# Shaping a minibinder against a Thermococcaceae COQ10 START domain protein

The surface this binder covers has a hydrophobic patch of phenylalanine, leucine and isoleucine side chains, mostly on helices, a stretch rich in lysine and arginine, and an edge where a glutamate leads into a loop. It belongs to the coenzyme Q-binding protein COQ10 START domain-containing protein from Thermococcaceae. Our 71-residue minibinder lays two helices against it.

Target sequence: MNSKRYNQQEIRAIVKRLKNMQVEFLECKPPRGFSHCVKIAVIIDARVEEVFSLVSNINNHMLFWPKYEFKSENDGKLKKGLIYYTREKGAEKWVKYRIVDFKENYFYSGEMLEEDTFLKKLRYEHYFIPADGMTLSIESVYYSLRYGFLGRILNFFIAERIIKKRLLKAHLKLKEVAEKKSSS

Starting binder: SKIALTKRLMRNLRPYLRKLQREVAAGIARGDDPADVADNIQDAQLVKELLAALQVTLDALQREAARRGLN

Here is the predicted structure of the unmutated complex.
């Protein structure tokens, strides 16, 4: 039940801060069943429909995630139940994902169906919220790490930092592409 | 066991470190954006630091196992 995930007061507060900052990592509490959470918000000077159209096909996600490859079993258009695969370039093994929830021009959510080398599980939620003719893009990544008692150490040294850096890069690229397309 | 988990994590981190190091070298050779090369250098340094910390952890776990074997 994600149809009203963010209320108007939250949205206004985030937008006010982002007018100066452009991007921010928000406080994030992992839901039950996950150990860790990262949340990023970016304000994009483009309409929601324009921004969402850039992410609406998984096969185009390499534009924002250049160190990753993507493939899907179907045409790659986001919809509930879409199966897709991703890996870092040069890796041998693909990691299987599923879109678990979707609403056109509003949000989508996916989850990892197989462990990778370091992640035990991962689920993400990406919202696109209209704000003053712009788009507030908010993505939450929920994850748990393998290796039992070492998972917290792995997160502290590496995993959180890498995830934050890659999210930051991807979201700034989405902002750049969307704003360029919108202005032309 | 804790020893087995620690060894497995270290075993998986070493190939990852090598991959990052190859990406650094390749990025320099291609003339990639210096910021992207720097990201990979930083990631490699963090993995090196983690491997060092895990070695300390592994040594402590092995000493504890040896003490219990004497009891």
């Amino acid at each position: 039940m994600n149809s009203k995930r963010y209320n108007q007061q939250e949205i206004r507060a985030i937008v006010k801060r982002l007018k100066n900052m452009q991007v921010e990592f928000l406080e994030c509490k992992p839901p039950r069943g996950f150990s860790h959470c990262v949340k990023i918000a970016v304000i994009i000077d483009a309409r929601v429909e324009e921004v969402f159209s850039l992410v609406s096909n998984i096969n185009n996600h390499m534009l924002f995630w250049p160190k990753y490859e993507f493939k899907s079993e179907n045409d790659g258009k986001l919809k509930k139940g879409l199966i897709y695969y991703t890996r870092e370039k040069g890796a041998e093994k693909w990691v299987k994902y599923r879109i678990v929830d979707f609403k056109e021009n509003y949000f989508y959510s996916g989850e990892m169906l197989e462990e990778d080398t370091f992640l035990k599980k991962l689920r993400y939620e990406h919202y696109f919220i209209p704000a003053d003719g712009m788009t507030l893009s908010i993505e939450s990544v929920y994850y748990s790490l393998r290796y039992g008692f070492l998972g917290r150490i792995l997160n502290f040294f590496i995993a959180e930092r890498i995830i934050k850096k890659r999210l930051l890069k991807a979201h700034l690229k989405l902002k750049e592409v969307a704003e360029k397309k919108s202005s032309s | 066991s804790k020893i087995a988990l620690t060894k497995r994590l270290m075993r998986n981190l070493r190939p990852y470190l090598r991959k990052l190091q190859r990406e650094v070298a390749a990025g320099i050779a291609r003339g990639d954006d210096p910021a992207d090369v720097a990201d990979n250098i930083q990631d490699a340094q963090l993995v090196k630091e983690l491997l060092a910390a895990l070695q300390v952890t592994l040594d402590a776990l092995q000493r504890e196992a040896a003490r219990r074997g004497l009891n």

Every structure and every verdict on binding here comes from computation, not measurement. Each step makes one swap in the parent, the best design so far.

## Step 1: L46W

How does L46W, in binder helix 2, change affinity for the target?

Result: It is predicted to raise it. Leucine rests against target I158 and R161, whereas tryptophan keeps R161 and trades I158 for I162 and K165. A ring bearing a polar NH may suit this border between greasy and charged residues. Binder Y16 also gains a hydrogen bond to target E88. This design becomes the parent.

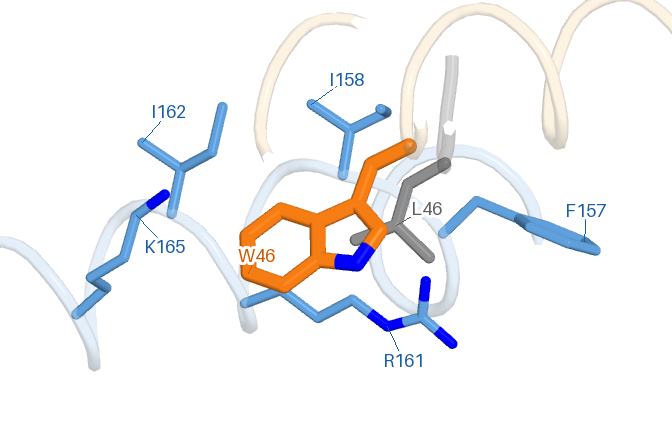
L46W, with the old side chain gray, the new one orange, and target F157, I158, R161, I162 and K165 blue. These views use one predicted model apiece and draw its polar contacts as dashes; the text goes by what most predictions agree on, which may be fewer bonds.

## Step 2: D39S

Now D39S, in helix 2: good idea or bad idea for binding?

Result: Bad idea; predicted binding drops. The aspartate forms salt bridges with target K67, K165 and K169, while serine only grazes R161 and K165. The likely cost is the loss of a negative charge amid these lysines. D39 stays.

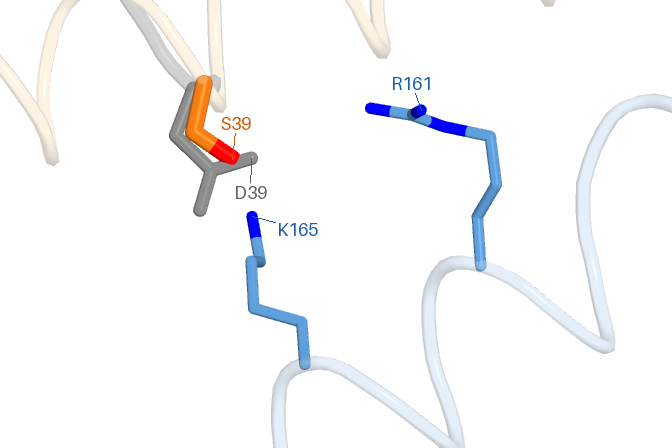
D39S near target R161 and K165, with the old binder laid onto the new pose.

## Step 3: Y16F

Is Y16F, in helix 1, a neutral change as far as binding goes?

Result: No, it is computed to be detrimental. Both rings lie against target F118, but phenylalanine lacks the hydroxyl that hydrogen-bonds to target E88. A wholly nonpolar ring may be a poorer neighbour for that carboxylate. The parent keeps tyrosine.

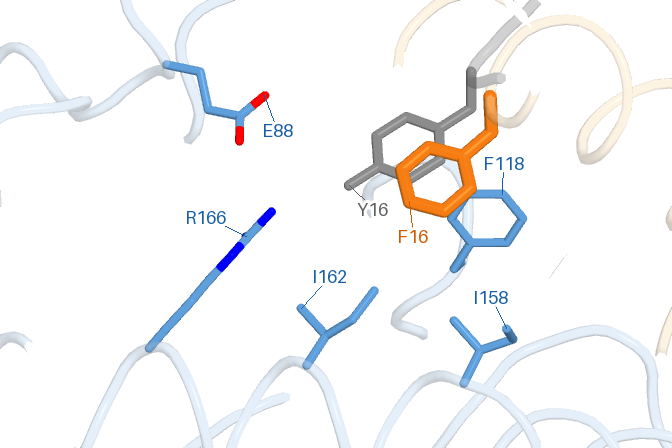
Y16F among target E88, F118, I162 and R166.

## Step 4: Y16H

What does Y16H, at the same position, do to affinity?

Result: Predicted affinity is about unchanged. Histidine retains target F118 and, like phenylalanine, loses the hydrogen bond to E88, so that bond alone cannot explain the ranking. Perhaps a ring with some polarity is enough. With no gain, Y16 remains.

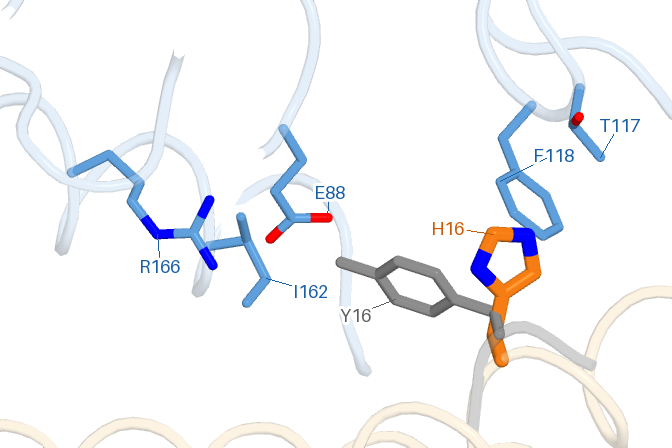
Y16H with target E88, T117, F118, I162 and R166.

## Step 5: D43L

Take D43L, in helix 2: a good move or a bad one?

Result: A bad one; modelled binding weakens. Leucine keeps the contact with target I162 and adds I158, but gives up the aspartate's salt bridges to K165 and R166. Extra hydrophobic contact apparently does not repay the lost charge pairing, and binder Y16 also slips away from target F118. We keep D43.

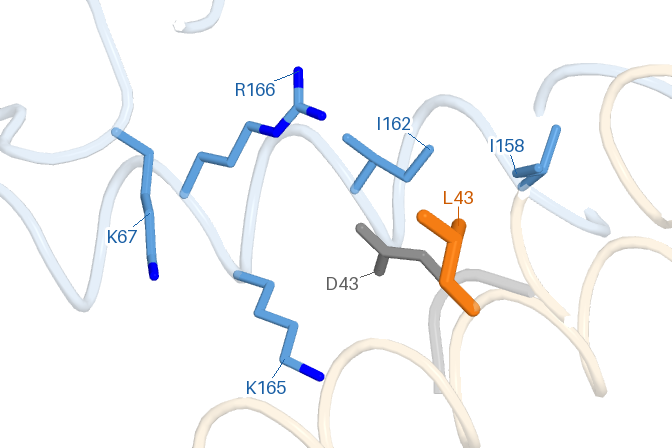
D43L beside target K67, I158, I162, K165 and R166.

## Step 6: W46N

Is W46N, in helix 2, neutral for binding?

Result: Yes, roughly neutral in the prediction. The tryptophan's packing against target R161, I162 and K165 disappears, but asparagine hydrogen-bonds to the backbone of target F157, and binder D39 gains a salt bridge to target R161. These polar contacts may compensate, which suggests that bulk is not essential here. W46 stays in the parent.

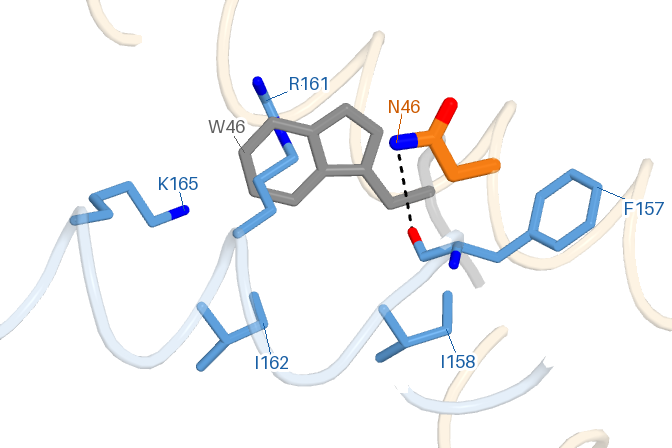
W46N alongside target F157, R161, I162 and K165.

## Step 7: L50I

How does L50I, further along helix 2, affect affinity?

Result: It is expected to lower it. Leucine meets target I153, L154, F157 and I158, while isoleucine reaches only F157. The two are isomers of similar hydrophobicity, so shape is the likelier cause: a branch next to the backbone may sit awkwardly against this patch. The swap is dropped.

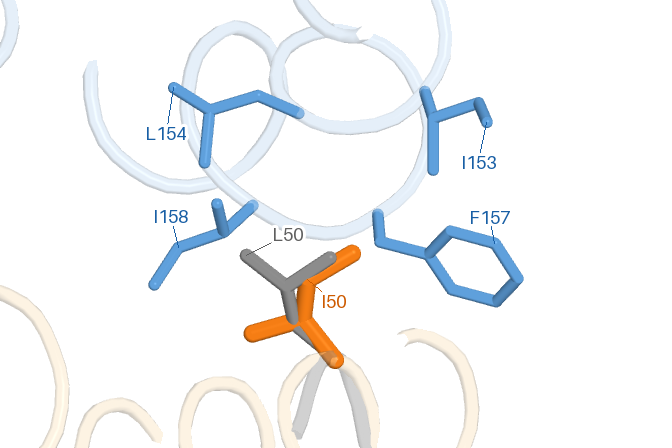
L50I facing target I153, L154, F157 and I158.

## Step 8: L9F

And L9F, in helix 1: good idea or bad idea?

Result: Bad idea; predicted binding falls sharply. Phenylalanine touches the same target residues as leucine, namely F118, Y147, L150 and L154, so its own contacts do not explain the fall. The larger ring may crowd a snug site, which would fit binder R8 losing target Y147 and binder L50 losing target I153. L9 is retained.

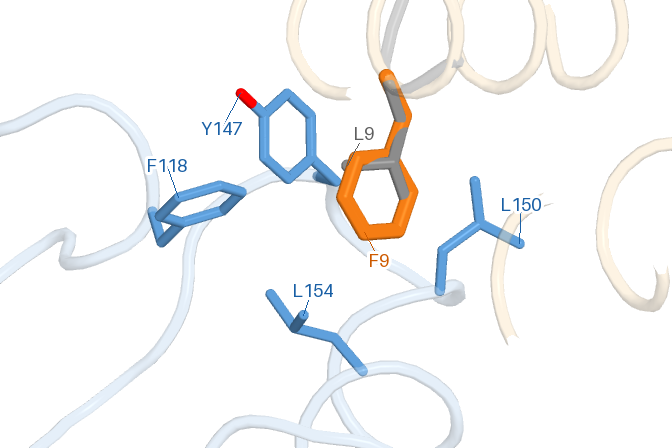
L9F amid target F118, Y147, L150 and L154.

## Step 9: E23R

Is the charge reversal E23R, in helix 1, a neutral change?

Result: Yes, computed binding holds about steady. Glutamate only brushes target K89 and G90, whereas arginine forms a salt bridge with E88. Meanwhile binder Y16 loses its hydrogen bond to target E88 and its contact with F118, so gain and loss may cancel. The parent is unchanged.

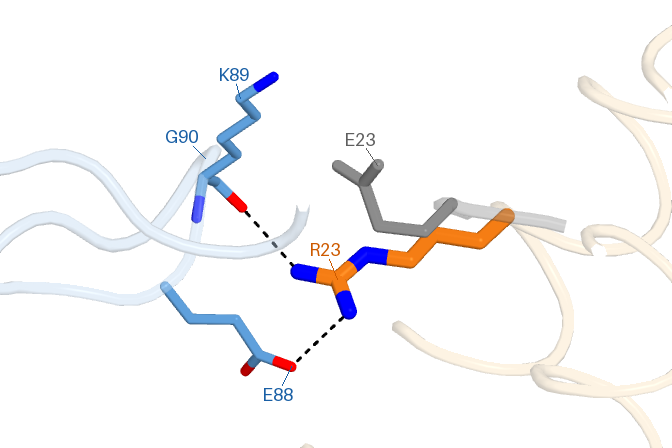
E23R near target E88, K89 and G90.

## Step 10: Q42R

Which way does Q42R, in helix 2, move affinity?

Result: Down, by prediction. Glutamine hydrogen-bonds to target K165. Arginine loses that bond and brings a positive charge close to target R161, so repulsion from an already basic surface is a plausible cause. Q42 stays.

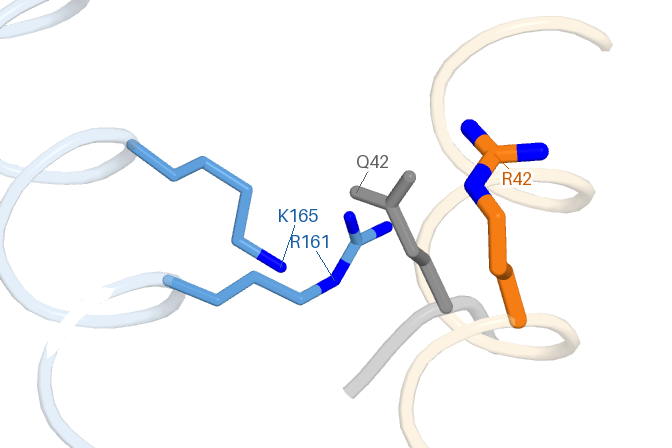
Q42R next to target R161 and K165.

## Step 11: L50V

Back to the leucine in helix 2: is L50V a good or a bad idea?

Result: A bad idea; modelled affinity declines. Of leucine's target partners, I153, L154, F157 and I158, valine keeps only I158, and binder E49 and A53 both lose touch with target F157. Valine branches next to the backbone as isoleucine does, and may fit poorly for the same reason. It is not carried forward.

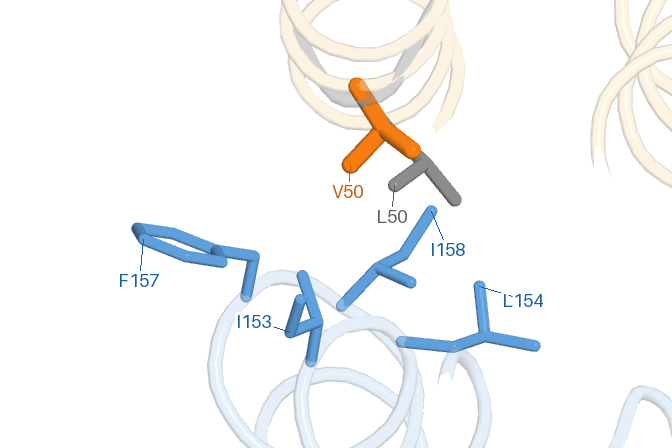
L50V opposite target I153, L154, F157 and I158.

## Step 12: E49I

Does E49I, in helix 2, leave binding as it is?

Result: No, it is predicted to do harm. Either side chain leans on target F157, but only glutamate forms a salt bridge with R161. As at binder positions 39 and 43, removing an acid that faces a basic residue seems costly. We keep E49.

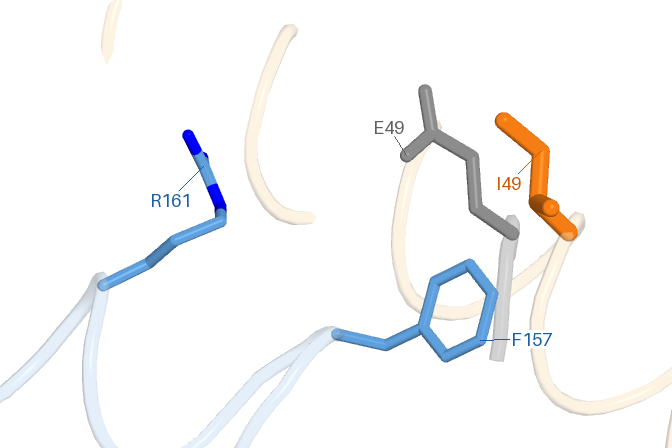
E49I with target F157 and R161.

## Step 13: L50H

How does L50H, in helix 2, change affinity?

Result: It lowers the computed affinity. Histidine reaches target I153, L154, F157 and I158 just as leucine does, so the contacts alone give no explanation. One possibility is the cost of stripping water from a polar ring among hydrophobic neighbours. The parent stands.

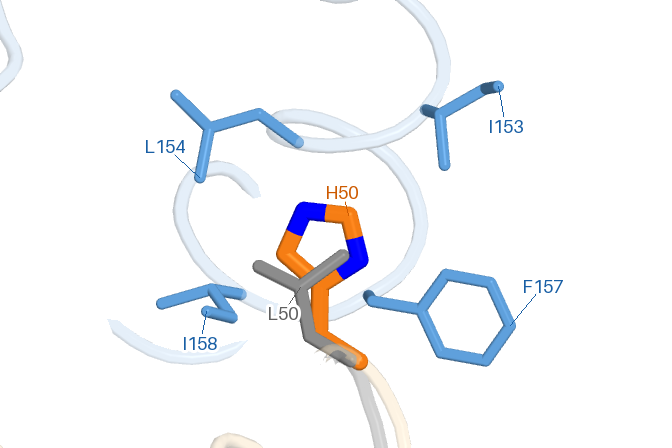
L50H against target I153, L154, F157 and I158.

## Step 14: K19F

What about K19F, in helix 1: good idea or bad idea?

Result: Good idea; predicted affinity rises. Lysine makes a salt bridge with target E88, hydrogen-bonds to the backbone of K89 and touches G90. Phenylalanine gives up the polar bonds and lies across target E88, G90 and A91. Covering this edge with a nonpolar side chain may be worth more than a salt bridge that competes with water. F19 joins W46 in the new parent.

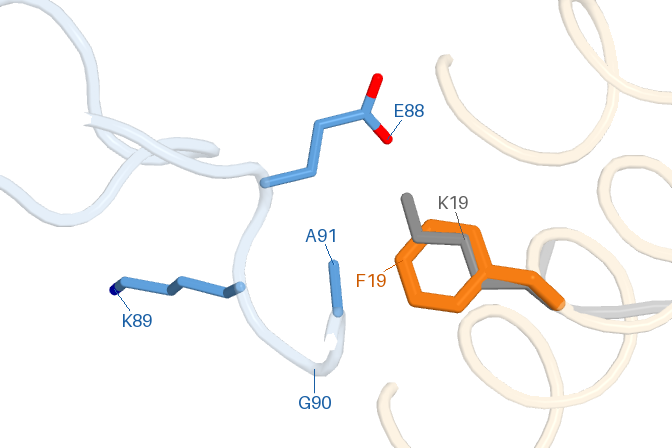
K19F at target E88, K89, G90 and A91.

## Step 15: L50G

Is L50G, which removes a helix 2 side chain altogether, neutral for binding?

Result: No, it is predicted to be beneficial. Leucine's packing against target I153, L154, F157 and I158 is gone, and glycine scarcely reaches F157 and I158. Yet helix 1 gains: binder L5 and T6 now meet target L150, and binder L13 meets target I158.

Glycine usually destabilizes a helix, but here the vacated space may let the binder settle differently, in a way that isoleucine, valine and histidine do not allow. Those swaps are made in a parent without F19, so the comparison is imperfect. G50 is carried forward.

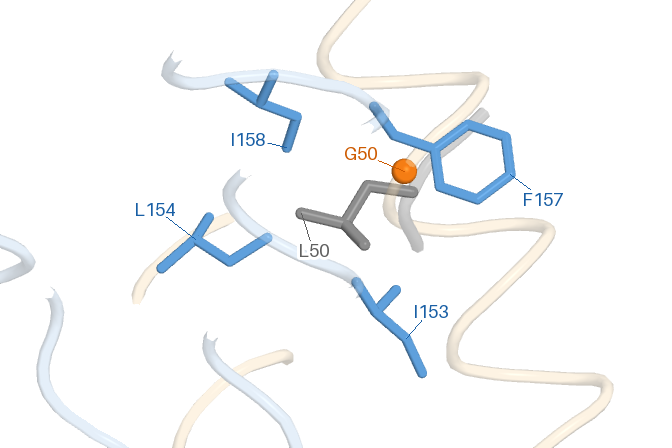
L50G across from target I153, L154, F157 and I158.

## Step 16: F19I

What does F19I, in helix 1, do to affinity?

Result: It is expected to leave it about unchanged. In this parent, phenylalanine covers target E88, K89 and G90. Isoleucine touches only G90, and binder D43 loses a salt bridge to target K67. Nonpolar contact near G90 may be enough, with or without a ring. F19 stays.

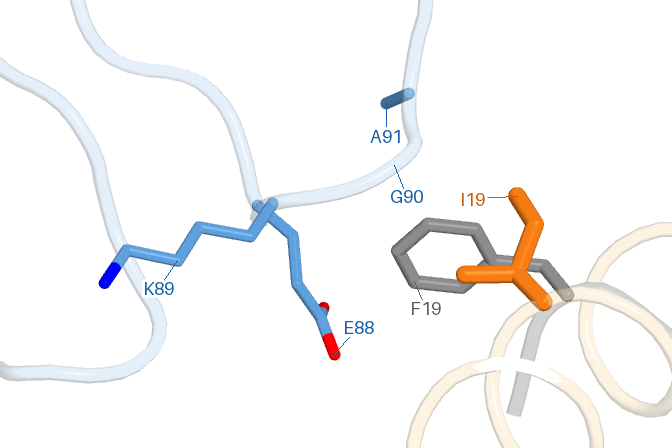
F19I beside target E88, K89, G90 and A91.

## The design with K19F/L46W/L50G

The best design overall carries K19F/L46W/L50G. Its predicted binding is far better than that of the start, and its interface is modelled with confidence.

Final binder: SKIALTKRLMRNLRPYLRFLQREVAAGIARGDDPADVADNIQDAQWVKEGLAALQVTLDALQREAARRGLN

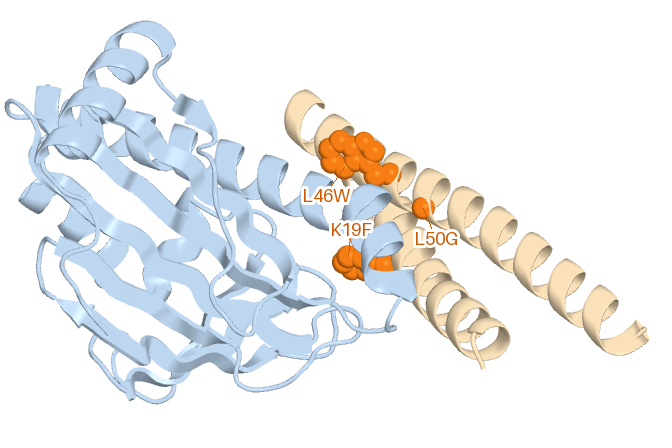
The whole final complex, with the target pale blue, the binder pale orange, and the side chains that differ from the start as orange spheres.

## What does this target want from a binder?

On helix 1, the predictions favor leucine at position 9, set among target F118, Y147, L150 and L154 and flanked by binder L5 and L13. Position 16 does best with a ring bearing a polar group, tyrosine or histidine. Position 19 prefers a nonpolar side chain, phenylalanine or isoleucine, against target G90.

On helix 2, they favor acids at positions 39, 43 and 49 to pair with target K67, R161, K165, R166 and K169. Position 46 is served about equally by tryptophan's packing or asparagine's hydrogen bond. At position 50, glycine ranks highest and leucine next, even though the target surface opposite is hydrophobic.

The predictions argue most strongly against phenylalanine at binder position 9. They also disfavor removing those acids, arginine at 42, phenylalanine at 16, and isoleucine, valine or histidine at 50.